Designing a nanobody against Regulator of sigma D

This largely helical site on Regulator of sigma D from Sodalis glossinidius mixes oily side chains with acids, amides and histidines. A binder must cover the nonpolar groups while compensating polar ones for the water it displaces. All structures and binding outcomes here are computed, and none has been measured.

Target sequence: MLNQLENLAKCVGGNNELIDQWLQARKGLLVAYYHLIGLKPNKEKHTPLDEEALDAFCHQLVDYLSAGHFLVYDSIVPEGESSSTLTYSGLQENTQQIMALYDSHLENAIDHDNYLSFQEALSGVGEALATRFVLEDKLIQQAME

Starting nanobody: QVQLVESGGGVVQPGRSLRLSCAASGFTFSSSILGWYRQAPGKQRELVARIGRRSGSTNYADSVKGRFTISRDNSKNTMYLQMNSLKPEDTAVYYCAALDVSKEKEVQIYWGQGTQVTVSS

Backbone model:
């Protein structure tokens, strides 16, 4: 998956600064995500939520989602493509799904009594991000065609 | 009807400052992610600064870090870009943008019409 994306970026331009910066942001987001899930709180052992790691992940998440919508998606796909229209609609729905989990469970995770709800929300965000990356990879592939 | 209206652009000498404003209406401003983008003639539109729904979550293009500051005032439905130490390379049309992520609707993307900033001797 990651190796195929790196090969795709080389085929599209190799030196395309927008795509390169976007893929670096994706890698950073994934690192922050996996760091955060490795620090899960444990109420039984009195392991508190790492607020700094949560805050770092949340900032990177919002930055990643918004960079796609504001800058990247329209810049790499020709106007009027019907397949890109469906992919773009899927990305909008994916953003709504992620932001719903974010608003309901991640912003309130500082309340330590919601550990199970936090873990479920974080897993849901991870699944939604995996789906999002598939959609984004389709946009990149369409730009090569 | 959604509107984003930029103001505060103009012609200034290098090293001077400008403050851009973006007045918004017709959507849920407080739940929106906001940004400033710019486009120079013959170039692609690029990110300048982005601010999340909370004032503290900001991101800047490397070329403007330390010189530009994005902020928002949800009570006035207005976003700002303070541009200090302006350089000729900052010459562009500046656009405000909003990503409306309210829970009741699909994500919507809105753009302003742009305001010209020209930095020249």
């Amino acid at each position: 998956m990651l190796n195929q994306l790196e090969n795709l970026a080389k085929c599209v331009g190799g030196n395309n600064e927008l795509i390169d910066q976007w893929l670096q942001a994706r890698k950073g987001l994934l690192v922050a995500y996996y760091h955060l899930i490795g620090l899960k709180p444990n109420k039984e052992k009195h392991t508190p939520l790492d607020e700094e790691a949560l805050d770092a992940f949340c900032h990177q998440l919002v930055d990643y989602l918004s960079a796609g919508h504001f800058l990247v998606y329209d810049s790499i796909v020709p106007e009027g493509e019907s397949s890109s229209t469906l992919t773009y609609s899927g990305l909008q729905e994916n953003t709504q799904q992620i932001m719903a989990l974010y608003d309901s469970h991640l912003e309130n995770a500082i309340d330590h009594d919601n550990y199970l709800s936090f873990q479920e929300a974080l897993s849901g965000v991870g699944e939604a991000l995996a789906t999002r990356f598939v959609l984004e990879d389709k946009l990149i592939q369409q730009a090569m065609e | 009807q959604v509107q984003l209206v930029e103001s505060g652009g103009g012609v200034v000498q290098p090293g001077r400052s400008l403050r851009l404003s973006c007045a918004a209406s017709g959507f849920t401003f407080s739940s929106s992610i906001l940004g400033w983008y710019r486009q120079a003639p013959g170039k692609q539109r690029e990110l300048v600064a982005r601010i999340g729904r909370r004032s503290g979550s900001t991101n800047y293009a490397d070329s403007v870090k330390g010189r530009f500051t994005i902020s928002r005032d949800n009570s006035k439905n207005t976003m700002y870009l303070q541009m200090n130490s302006l350089k000729p390379e900052d010459t562009a049309v500046y656009y405000c943008a909003a990503l409306d992520v309210s829970k009741e609707k699909e994500v919507q993307i809105y753009w302003g019409q742009g305001t010209q900033v020209t930095v020249s001797s």

Numbering runs sequentially along each chain, without an antibody scheme. Each mutant is made from the current lead, initially the starting nanobody, and replaces it only if it ranks higher.

R54K changes a CDR2 arginine that forms a salt bridge with target E107. Would this mutant be expected to bind less well than the current lead?

Result: No, it is predicted to bind slightly better, and R54K is kept. Lysine still rests against E107 but lacks the salt bridge, so the contacts do not explain the gain.

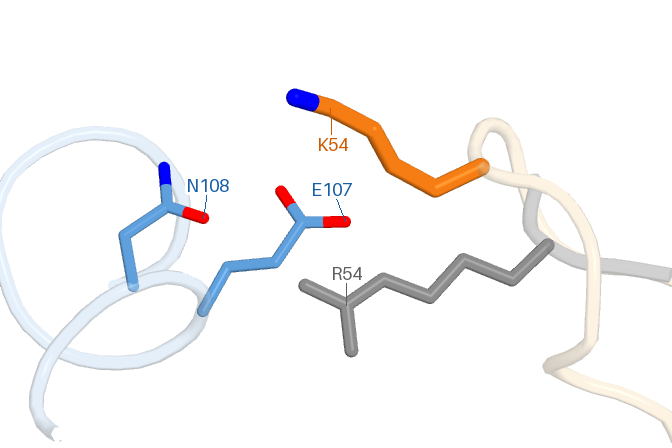
R54K beside target E107 and N108, with the old side chain gray, the new one orange and target residues blue. In every panel, a dashed line is a polar contact in that particular model; the text counts only contacts that most of the models share.

R53Y replaces a CDR2 arginine paired with target D103, while E106P replaces a CDR3 glutamate with no lasting contact. Is the double mutant predicted to bind more tightly?

Result: Yes, modelled binding is tighter, and both mutations are kept. Y53 lies against target M99 and D103 and hydrogen-bonds to the latter, while P106 meets target Q92 and E93. Added packing or a stiffer loop may help, but neither mutation is tested alone.

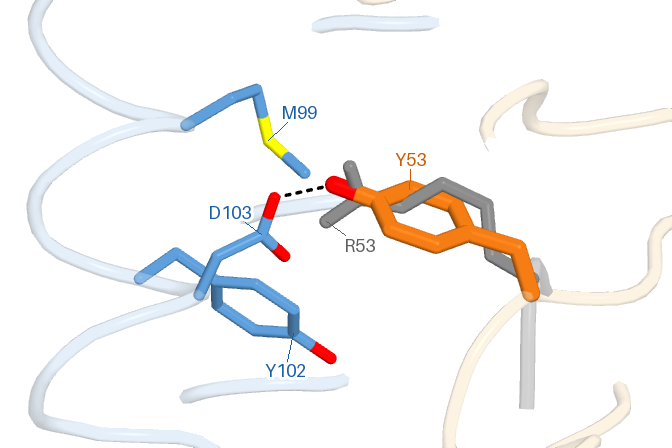
R53Y with target M99, Y102 and D103.

G52L adds a side chain at a CDR2 position that makes no regular contact. Does it improve predicted recognition of the target?

Result: Yes, computed recognition improves, and G52L joins the current lead. Leucine reaches target V62, probably burying nonpolar surface that glycine leaves open.

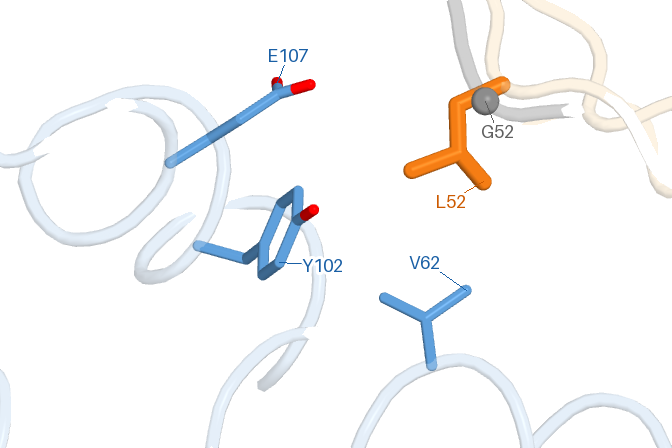
G52L with target V62, Y102 and E107.

K103D reverses the charge of a CDR3 residue whose backbone hydrogen-bonds to target Q96. Would predicted binding suffer?

Result: No, it stays about the same. The bond to Q96 survives, presumably because it needs no particular side chain.

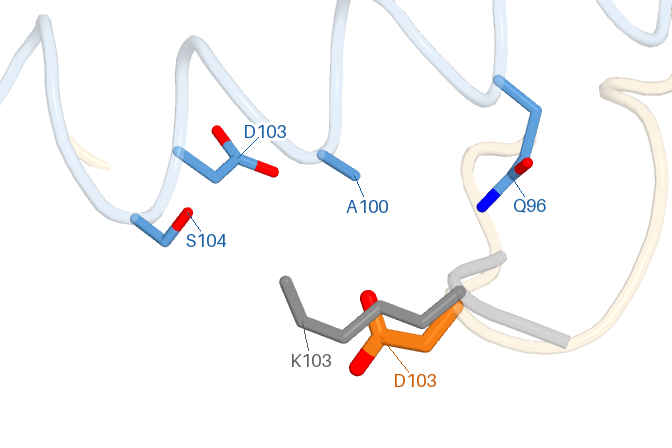
Binder K103D near target Q96, A100, D103 and S104.

V107T alters a CDR3 valine that nestles against target Q92, T95 and Q96 and bonds to Q92 through its backbone. Is this mutant expected to bind more tightly?

Result: No, predicted binding is essentially unchanged. Threonine retains the backbone bonds and T95 contact, trading the other packing for a hydrogen bond to the Q96 backbone. Its valine-like branching probably preserves the fit.

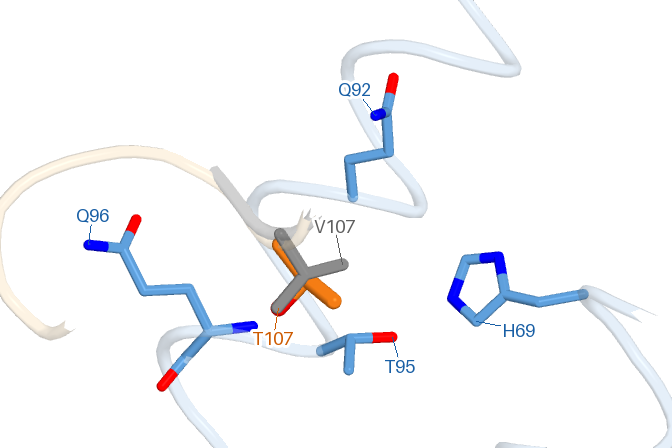
V107T with target H69, Q92, T95 and Q96.

V107N puts an amide in place of that same valine beside target Q92, T95 and Q96. Does modelled recognition improve?

Result: No, it becomes far worse. Asparagine still contacts Q92, but its own backbone no longer bonds there, and packing against T95 and Q96 disappears. Valine and threonine both branch next to the backbone, which may hold the extended shape these bonds need.

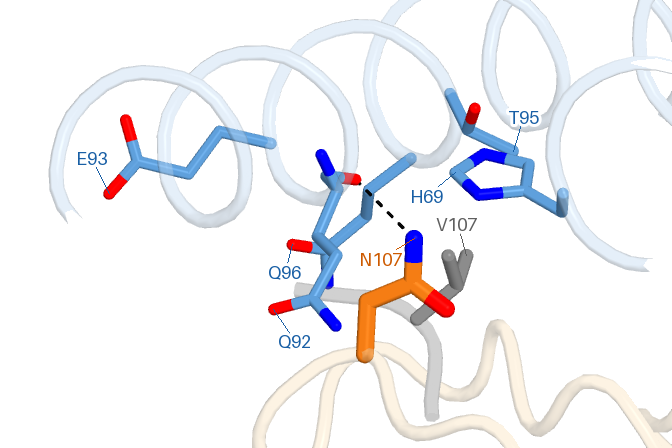
V107N with target Q92, E93, T95 and Q96.

L52N swaps the CDR2 leucine touching target V62 for a polar residue of similar size. Would this mutant be predicted to bind less well?

Result: Yes, computed binding weakens. Asparagine still touches V62 and adds a hydrogen bond to target Y102, while binder S57 loses its bond to target H59. The new bond probably cannot repay the cost of burying an amide beside valine.

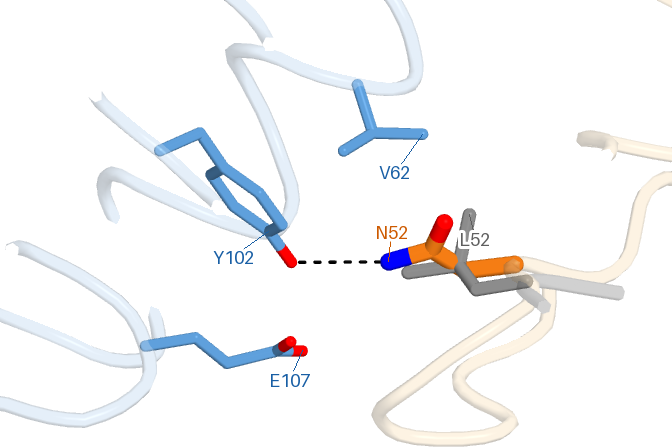
L52N with target V62, Y102 and E107.

Y53I removes the CDR2 ring that contacts target M99 and hydrogen-bonds to target D103. Is binding predicted to tighten?

Result: No, it is about the same, although isoleucine makes no lasting contact. Binder L52 now reaches target Y102, which may compensate, or the tyrosine may simply contribute little.

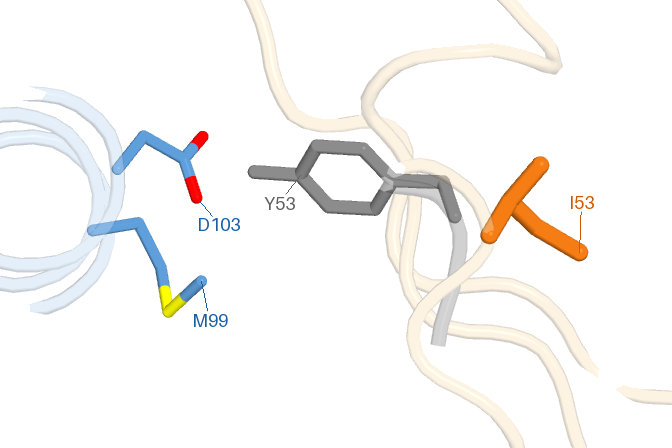
Y53I with target M99 and D103.

S57Q lengthens the CDR2 serine bonded to target H59, and K103Y changes the CDR3 lysine whose backbone bonds to target Q96. Does the pair improve predicted recognition?

Result: No, modelled recognition is largely unaffected. Q57 only grazes target D55 and H59. Y103 keeps the backbone bond, contacts target A100 and hydrogen-bonds to target D103. The gains and losses may cancel, or both may be small.

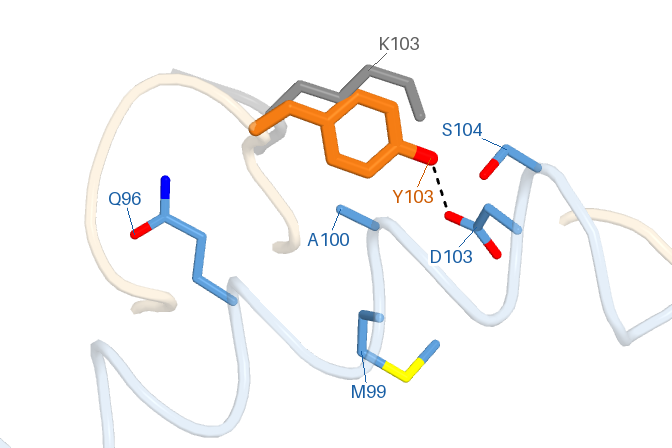
Binder K103Y with target Q96, M99, A100 and D103.

I109D places an acid where a CDR3 isoleucine touches target H69, F70 and Q92. Would this mutant be expected to bind less well?

Result: Yes, predicted binding is weaker. Aspartate keeps the F70 contact and bonds to target Y88, but loses H69 and Q92 and sits near target D74. Binder P106 also loses its packing. Charge repulsion and reduced nonpolar contact are likely causes.

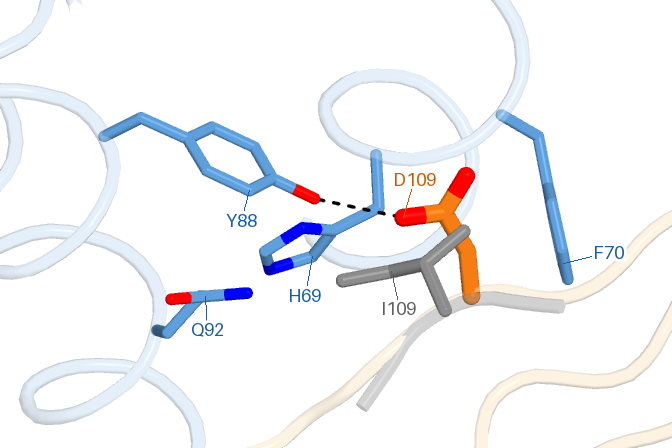
I109D with target H69, F70, Y88 and Q92.

K103S and Q108S shorten two CDR3 residues, the first bonded through its backbone to target Q96 and the second just brushing target Q92. Is this mutant modelled to bind more tightly?

Result: No, predicted binding hardly changes. Both serines keep those contacts, suggesting that the longer side chains add little. One backbone bond between binder V107 and Q92 is lost without evident cost.

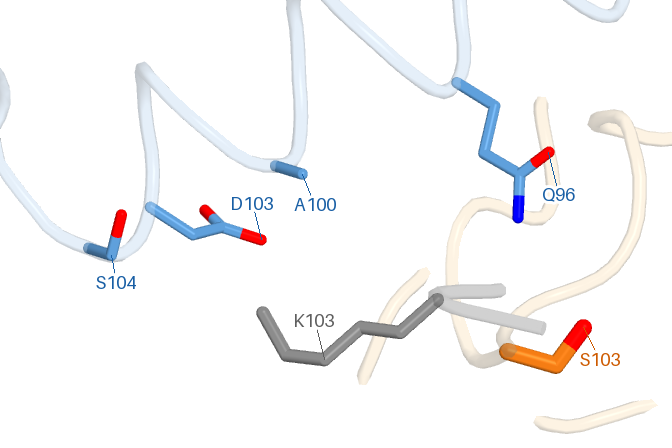
Binder K103S with target Q96, A100, D103 and S104.

K54R restores arginine where the CDR2 lysine touches target E107 and bonds to the backbone of target D103. Does computed recognition improve?

Result: No, it stays level, despite salt bridges to both acids. Given lysine's slight edge earlier, the two seem nearly interchangeable, perhaps because water competes for these charges.

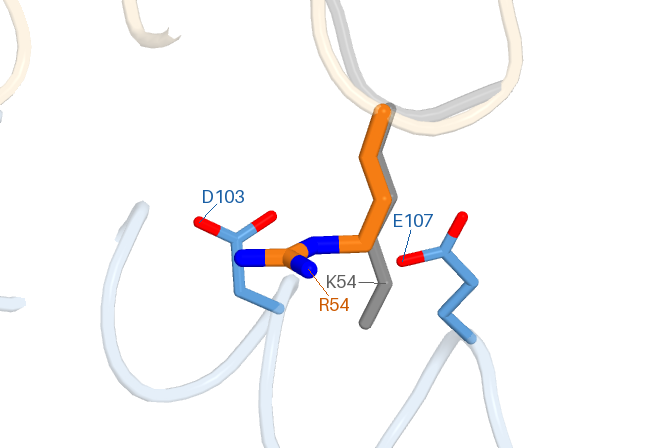
K54R with target D103 and E107.

S57L removes the CDR2 hydroxyl that bonds to target H59. Would predicted binding weaken?

Result: No, the mutant is expected to bind about as well. Leucine leans against H59, so packing may substitute for the hydrogen bond.

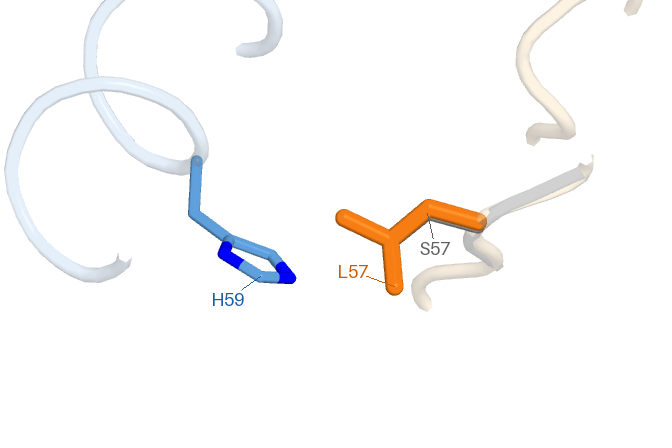
S57L with target H59.

K105Q neutralizes a CDR3 lysine whose backbone bonds to target Q96. Is tighter binding predicted?

Result: No, computed binding is essentially unchanged. Glutamine only skims Q96, and binder K103 and V107 each lose a backbone bond. The contacts do not explain why this costs so little.

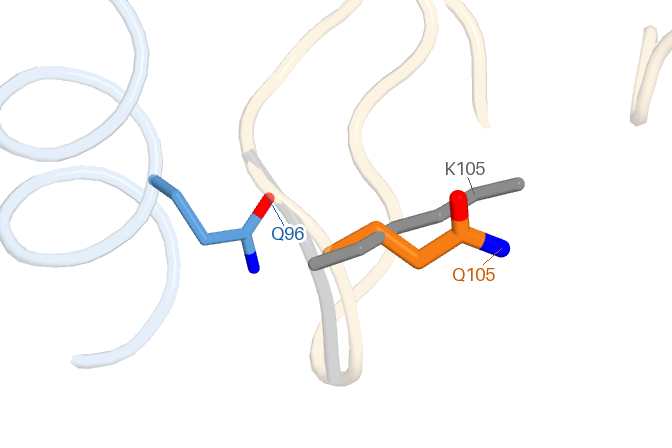
K105Q with target Q96.

A97M enlarges a CDR3 alanine set against target F70, while P106N replaces the proline touching target Q92 and E93. Does the pair confer better predicted recognition?

Result: No, modelled recognition is far worse, and the nanobody shifts on the target. M97 has no stable contact, N106 only grazes target Q92 and Q96, and framework Y37 loses target F70 and L71. Crowding by methionine or a looser loop could be responsible, but their effects cannot be separated.

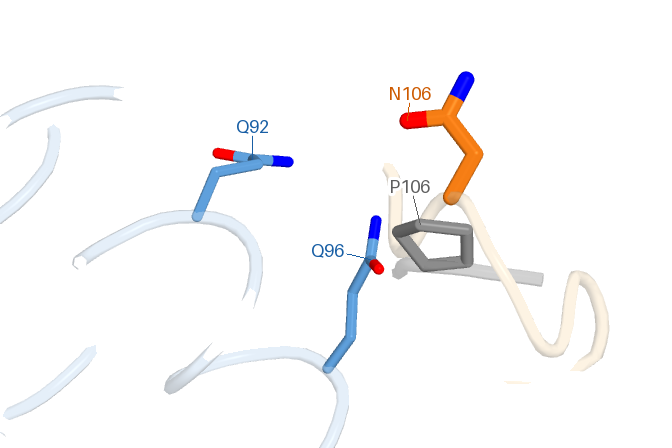
P106N near target Q92 and Q96, with the old binder laid onto the new pose.

The best design carries G52L, R53Y, R54K and E106P. It ranks far above the start, and its interface is predicted with confidence.

Final sequence: QVQLVESGGGVVQPGRSLRLSCAASGFTFSSSILGWYRQAPGKQRELVARILYKSGSTNYADSVKGRFTISRDNSKNTMYLQMNSLKPEDTAVYYCAALDVSKEKPVQIYWGQGTQVTVSS

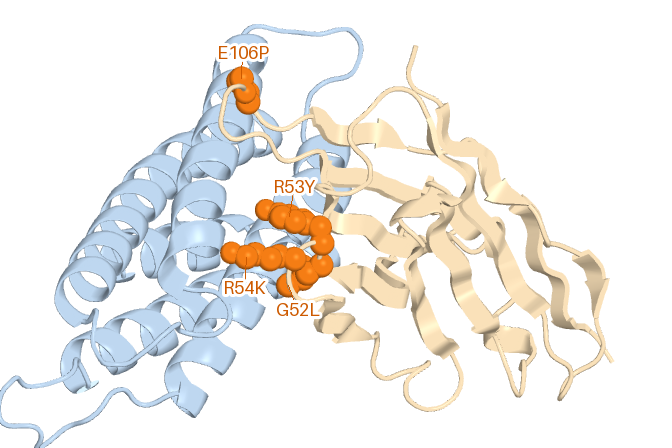
The final complex, with the target pale blue, the binder pale orange and side chains that differ from the start as orange spheres.

The predictions favor nonpolar cover for the target's nonpolar patches. Binder Y37, A97, L99, I109 and W111 surround target F70, though only I109 is varied alone. Against target V62, leucine at binder position 52 does better than glycine or asparagine. Along target Q92 to Q96, the models favor a compact, branched valine or threonine at binder position 107. Proline at 106 may help too, but that evidence comes only from double mutants.

Binder positions 53, 54, 57, 103, 105 and 108 tolerate the replacements tried on this design, and extra polar contacts there bring no clear predicted gain. The predictions argue against asparagine at binder 52 or 107, an acid at 109 near target D74, and combining A97M with P106N.